# Side-chain changes in a minibinder against a lipoyl-binding domain

A lone arginine projects from a loop of the target, a lipoyl-binding domain-containing protein from Planctomycetota. It belongs to a site built from strands and loops, where charged and hydrophobic side chains lie close together. All structures and binding effects described here, however plausible, come from computation and have not been measured.

Target sequence, possibly one domain of the full protein: MIKEIKMPDVGTTVESVILIKWLKKEGEQVKRGESICEVQTDKANVEIESIASGVLLKQIVAEDSEISVGTIIAYIGEPGESIPK

Starting minibinder, 93 residues: NRLVRELRRFFRSRLYRRIKRLIREFKREGFRLPRRFLRRFKRLKRELRRVKDYFEALVDGVPPEEEIEDLFDEIMYLYQEVKIRIKILKENQ

Predicted structure:
């Protein structure tokens, strides 16, 4: 089952953040609660944690890209699982 | 049973200990958060209780009707939102 990782509501005055850096590579195993990327908000740099355990199948958002709260930023799943679209 | 083992691992995990620490931290810092985060914190506690109730039911041999994964997803989003907001408050003091 594919799990979508969405950008959480970080309570900033703006509704978007910058993805600074991925901390996990596509194909890498991640555990629930492990940090997968770092984002820059208008108030602080924060790490985003995976909500699920599995393989990081796809990094949706490129480093240095602006992303909105609620945007899907990654897919987590089983090895070889098909990614939507 | 595999689900019982999974739930035991969760309650022994560093993640669970981090969530418990966040709950204590919220008690110290929570008066400074917007009211919507008070509701999110209360919901975080409620969902954590539901996972514990599932675990107790499974140990007693009563299978739960509800999928545990949805509860974990909710816990993880609530936990992250509260954690990030507290971090921002501390860094902007």
């Amino acid at each position: 089952m594919i799990k979508e990782i969405k950008m959480p509501d970080v309570g900033t005055t703006v509704e978007s953040v910058i993805l600074i850096k991925w901390l996990k590579k596509e194909g890498e195993q991640v555990k629930r609660g492990e940090s997968i990327c770092e984002v820059q908000t208008d108030k602080a740099n924060v790490e985003i944690e995976s909500i699920a355990s599995g393989v990081l199948l796809k990094q949706i958002v490129a480093e240095d890209s602006e992303i909105s709260v609620g945007t899907i930023i990654a897919y987590i799943g089983e090895p070889g699982e098909s990614i939507p679209k | 049973n595999r689900l019982v083992r999974e739930l035991r691992r969760f309650f022994r995990s560093r993640l669970y200990r981090r969530i418990k620490r966040l709950i204590r931290e919220f008690k110290r810092e929570g008066f400074r958060l917007p009211r919507r985060f008070l509701r999110r914190f209360k919901r975080l506690k409620r969902e954590l209780r539901r996972v514990k109730d599932y675990f107790e039911a499974l140990v007693d041999g009563v299978p739960p009707e509800e999928e545990i994964e949805d509860l974990f997803d909710e816990i993880m989003y609530l936990y992250q939102e509260v954690k990030i907001r507290i971090k921002i408050l501390k860094e902007n003091q």

The binder engages mainly through helix 4. Its E69, F72 and M76 gather around target R32, its Y77 lies against target K6 and I51, and its Q80 and K83 meet target E49. Binder helix 2 brings L15 to target R32 and R18 to target G33 and E49, while R36 of helix 3 reaches target D9. Each candidate carries a change to the binder and is compared with its parent, the best design up to that point.

## The middle of helix 4 and neighbouring helix 3

With E81L, predicted binding is weaker. In the parent, this helix 4 glutamate rests against target D9. Leucine keeps that contact and adds target P8, but binder Y77 loses its hydrogen bond to the backbone of target K6 and its packing against K6 and I51. The local hydrophobic gain apparently does not repay the disturbance one helical turn away.

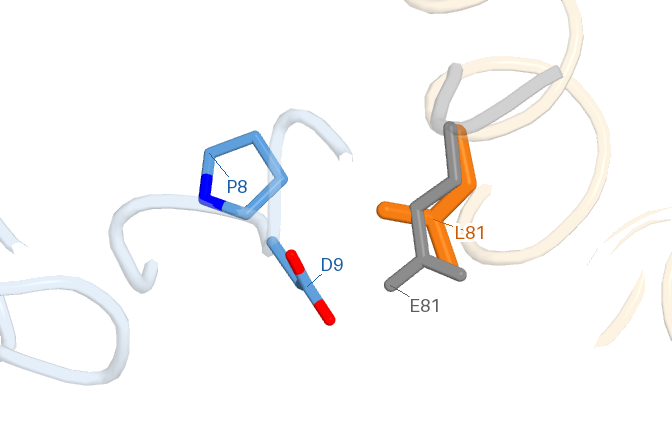
E81L beside target P8 and D9, with the old side chain in gray, the new one in orange and target residues in blue. Throughout, dashed lines are the polar contacts of just the one model drawn; the text follows the consensus of the predictions, so the two can differ.

Y79W is predicted to diminish binding sharply. Both tyrosine and tryptophan at this helix 4 position only graze target E49. The differences appear on helix 2, where binder L15 leaves target R32 and binder R18 loses its hydrogen bond to the backbone of target G33. The larger ring may alter how the binder's helices fit together.

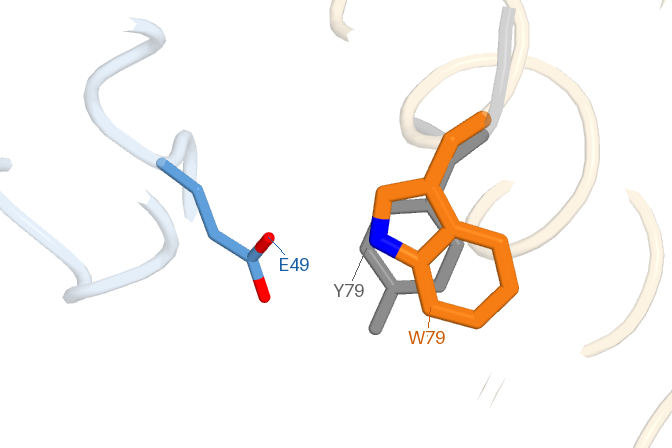
The Y79W change, shown with target E49.

F41Y leaves predicted binding about the same. Neither ring at this helix 3 position makes lasting contact with the target. Binder R40 gains packing against target D9, and binder E81 against target P8, without an evident benefit. The starting design remains the parent.

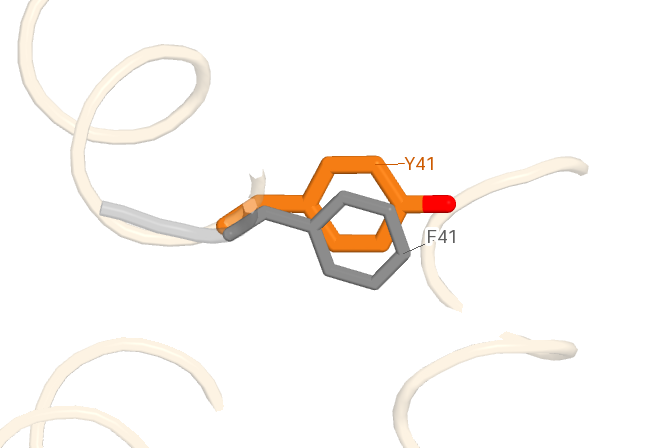
F41Y, with no target residue near enough to draw.

## Around the target's R32 and D9 loops

The E69K candidate is expected to be a much weaker binder. The glutamate on helix 4 forms a salt bridge with target R32, whereas lysine finds no stable partner. Reversing the charge removes an attraction and probably adds repulsion, since target K3 is also nearby.

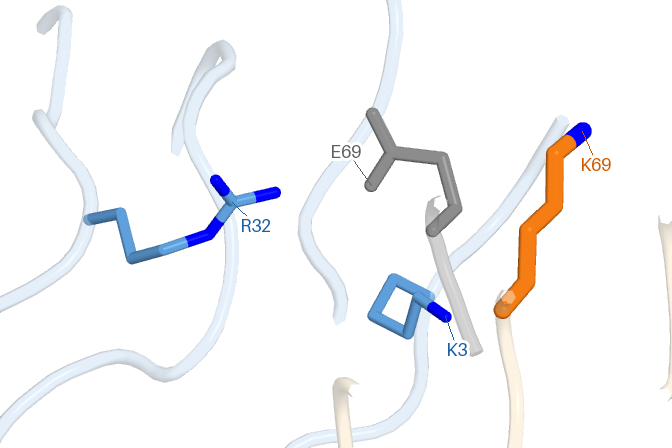
E69K, shown with target K3 and R32.

Predicted binding is also far weaker with F72W. The helix 4 phenylalanine lies against target R32, whose flat guanidinium group and aliphatic stem are good partners for an aromatic ring. Tryptophan retains the contact, but binder L15 loses target R32, and binder R18 loses its bonds to target G33 and E49. The extra bulk may push helix 2 away from the site.

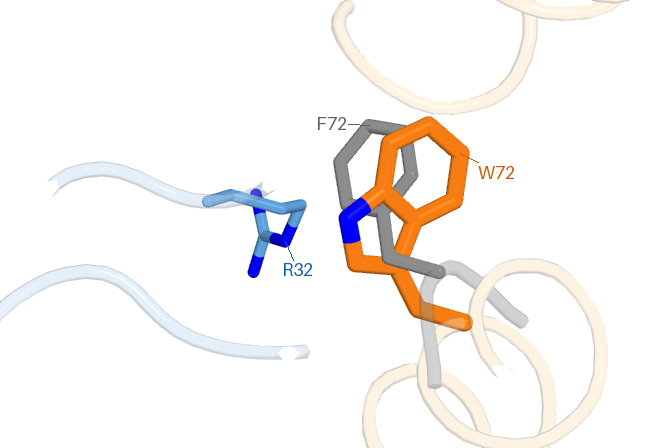
The F72W change next to target R32.

R36N is predicted to diminish binding. The helix 3 arginine pairs with target D9, while the shorter, neutral asparagine holds no consistent contact. The hydrogen bond from binder R18 to target G33 disappears as well, so the cost may reflect both the missing salt bridge and a shift in the binder's position.

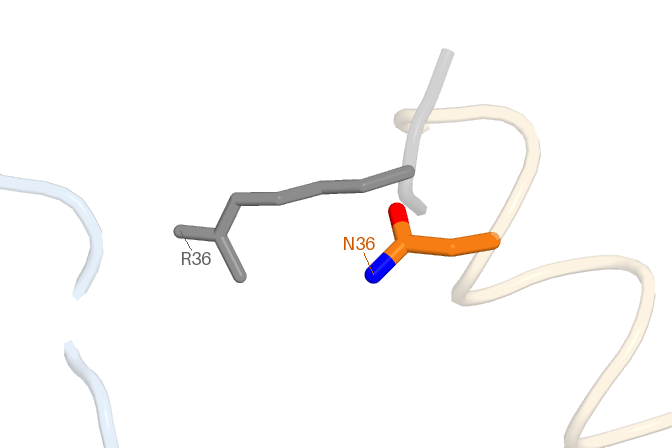
R36N, with the old binder laid onto the new pose and no target residue close enough to draw.

## The loop before helix 4 and the surroundings of helix 2

E65D is predicted to boost binding. Neither glutamate nor aspartate at this loop position is in steady contact with the target. Elsewhere, binder L15 gains packing against target G33, and binder Y79 now lies against target E49 and hydrogen bonds to it. Shortening the side chain while keeping its charge may adjust the loop and the seating of the helices, although the contacts do not show how. This candidate becomes the parent.

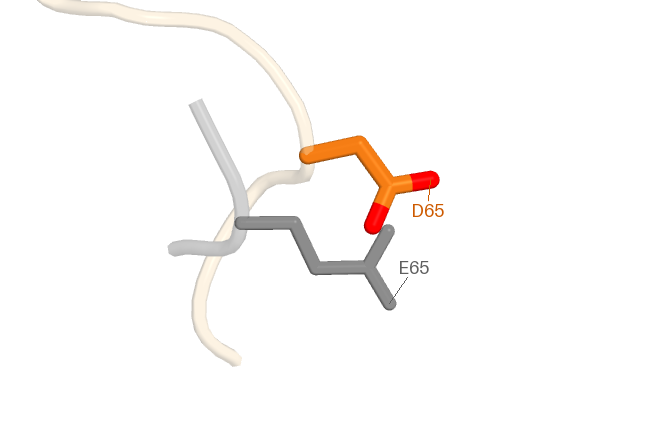
E65D, with no target residue within drawing range.

With R18Y, predicted binding is much weaker than that of the new parent. The helix 2 arginine both donates a hydrogen bond to the backbone of target G33 and forms a salt bridge with target E49. Tyrosine does neither, and binder L15 and E69 also lose their hold on the target's R32 loop. New contacts from binder D73, Y77 and E81 do not appear to compensate.

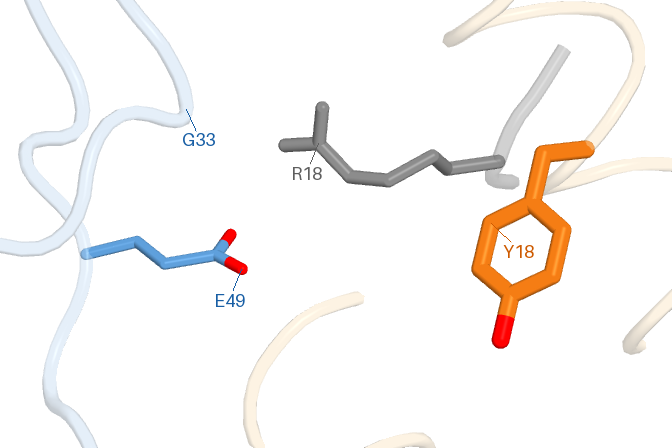
The R18Y change, shown with target G33 and E49.

L15M yields a candidate expected to bind more weakly. Leucine on helix 2 fits against target R32 and G33, which methionine only brushes. The binder's E69 salt bridge to R32 and R18 hydrogen bond to G33 are lost, although its R40 gains a salt bridge with target D9. Branched leucine may support this corner better than a longer, more flexible chain.

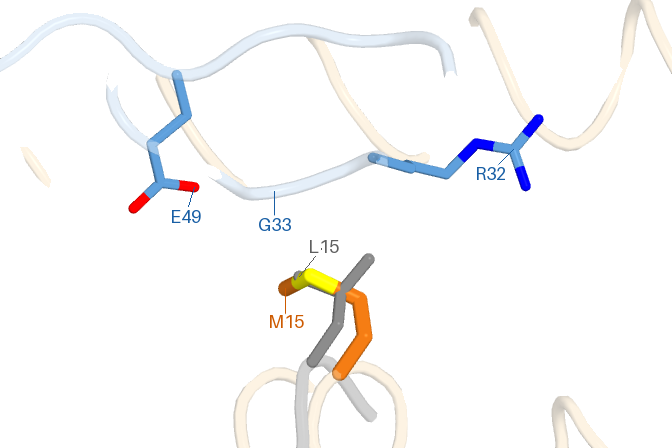
L15M near target R32, G33 and E49.

F72V is predicted to diminish binding greatly. Valine on helix 4 still touches target R32, but the salt bridge from binder E69 to that arginine breaks. At target D9, binder R40 and R85 take over from R36. Because both a smaller and a larger side chain fare badly at position 72, phenylalanine seems to offer a suitable size and shape.

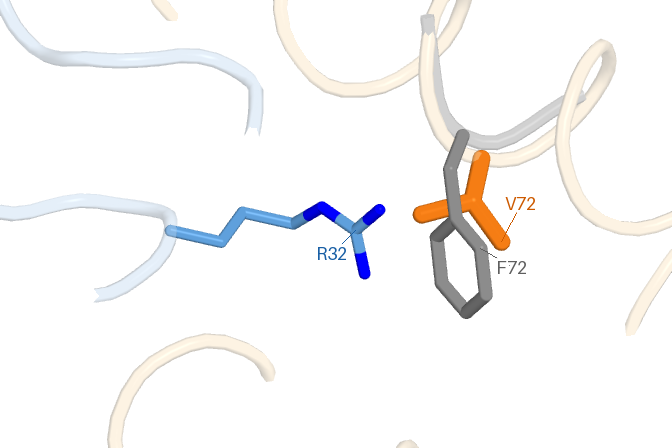
The F72V change beside target R32.

R28E makes no appreciable difference to predicted binding. This helix 2 position has no persistent target contact with either side chain, and the rest of the interface is unchanged. Charge reversal is probably tolerated because the residue has no partner across the interface. The change is not carried forward.

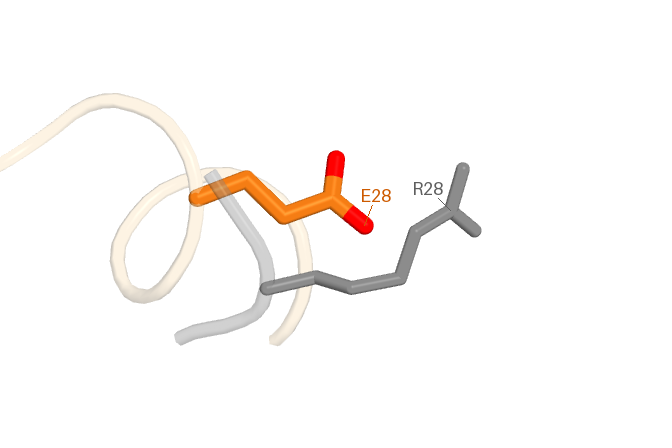
R28E, with no target residue close enough to be shown.

## Helix 4 along the target's E49 strand and K43 loop

The Q80Y candidate is expected to be a far weaker binder. In the parent, glutamine lies against target E49 and hydrogen bonds to its backbone. With tyrosine, the binder cannot be placed reliably on the target, so the new contacts are unknown. A plausible reading is that a rigid ring neither fits this central position nor reproduces the amide's bond to the strand.

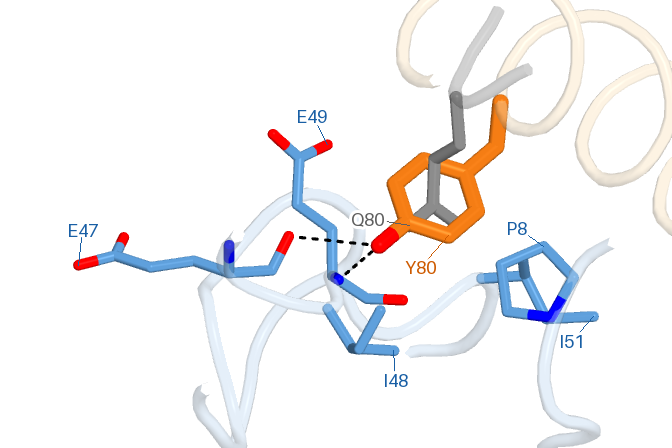
Q80Y, shown with target P8, E47, I48, E49 and I51.

Predicted binding is essentially unchanged by E91D. Near the end of helix 4, both acidic side chains make only glancing contact with target A44. Shortening the residue seems to remove little that the interface uses, and the parent keeps its glutamate.

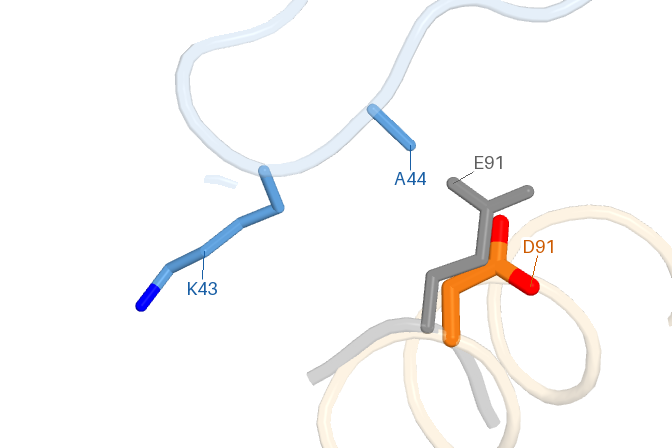
The E91D change near target K43 and A44.

K83H weakens predicted binding. Lysine forms a salt bridge with target E49, which histidine, shorter and mostly uncharged at neutral pH, scarcely reaches. Binder Y79 also loses its hydrogen bond to E49, and binder L15 and Y77 lose some packing. Gains at target D9 and E4 apparently fall short of offsetting these losses.

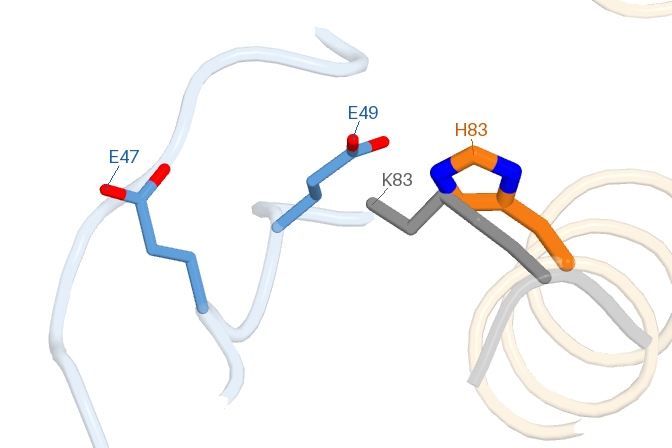
K83H alongside target E47 and E49.

## Helices 2 and 3

With L15Q, the candidate is expected to bind much more weakly. Glutamine only skims target R32, G33 and E49, giving up leucine's close fit to the loop. Binder E69 and F72 both lose contact with R32, despite gains elsewhere at target D9 and I51. Taken with the milder penalty for methionine, this suggests that both hydrophobicity and shape matter at this helix 2 position.

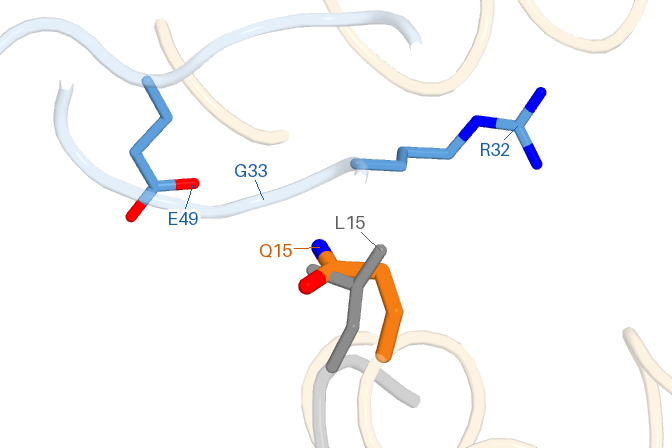
The L15Q change, shown with target R32, G33 and E49.

With G61S, predicted binding is stronger. Neither residue at this helix 3 position makes sustained contact with the target, yet the interface rearranges. Binder E56 gains packing and a salt bridge with target R32, and binder K27 pairs with target D9. Meanwhile, binder L15 leaves target R32 and G33, and binder R18 loses its hydrogen bond to G33. Serine restricts the backbone more than glycine does and may favor a pose that presents helix 3 to the arginine. The change is kept.

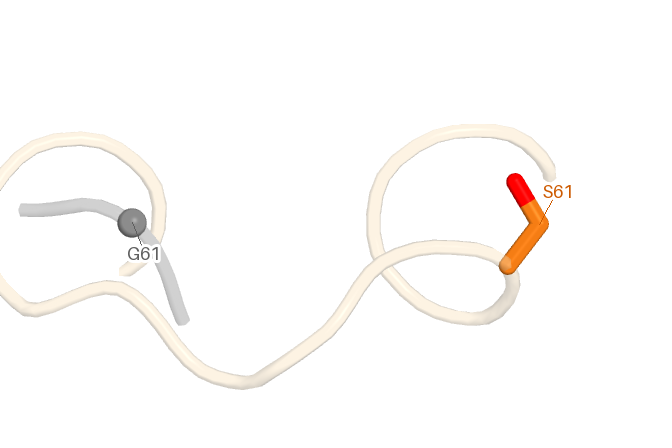
G61S, with the old binder laid onto the new pose and no target residue near enough to draw.

## The complete interface

The best design is E65D+G61S, which is expected to be a much stronger binder than the starting design and has a confidently modelled interface.

Final sequence: NRLVRELRRFFRSRLYRRIKRLIREFKREGFRLPRRFLRRFKRLKRELRRVKDYFEALVDSVPPDEEIEDLFDEIMYLYQEVKIRIKILKENQ

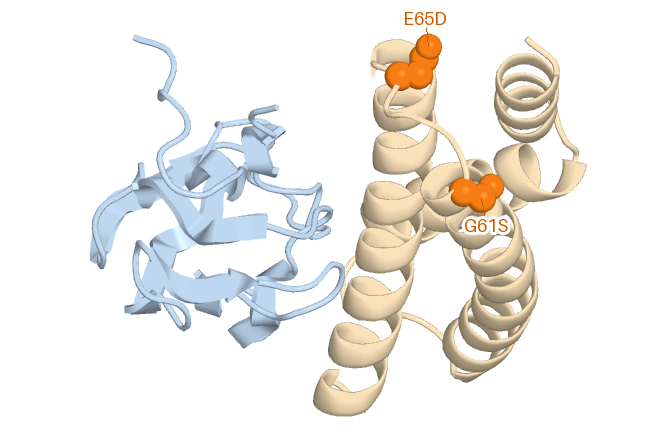
The whole final complex, with the target in pale blue, the binder in pale orange and the side chains of E65D+G61S as orange spheres.

The predictions favor a binder that surrounds target R32 with acidic groups and closely fitted nonpolar side chains. In the final pose, binder E56 and D60 supply the charge, while F72 and M76 supply the packing. Binder E69 now joins D73 in pairing with target K3, so an acid suits position 69 in either pose.

Along the rest of helix 4, the models favor glutamine at 80 for the backbone of target E49 and lysine at 83 for its carboxylate. Binder Y77 combines aromatic packing with a hydrogen bond to the backbone of target K6. Binder I84, K87 and I88 cover target V10, V46 and K43, respectively, although no candidate tests these positions or Y77. Target D9 draws basic partners from the binder, R36 at the start and K27 and R85 at the end. Leucine at 15 and arginine at 18 are favored in the earlier pose, but their importance after G61S is uncertain.

The predictions disfavor reversing or removing the charge of a salt-bridging residue, resizing the side chain at 72, placing bulkier aromatics at 79 or 80, and substituting leucine at 81. No tested replacement of a residue in steady contact with the target improves predicted binding. What they favor is preserving those side chains while making small changes around the junction of helices 3 and 4, where aspartate at 65 and serine at 61 appear to help indirectly.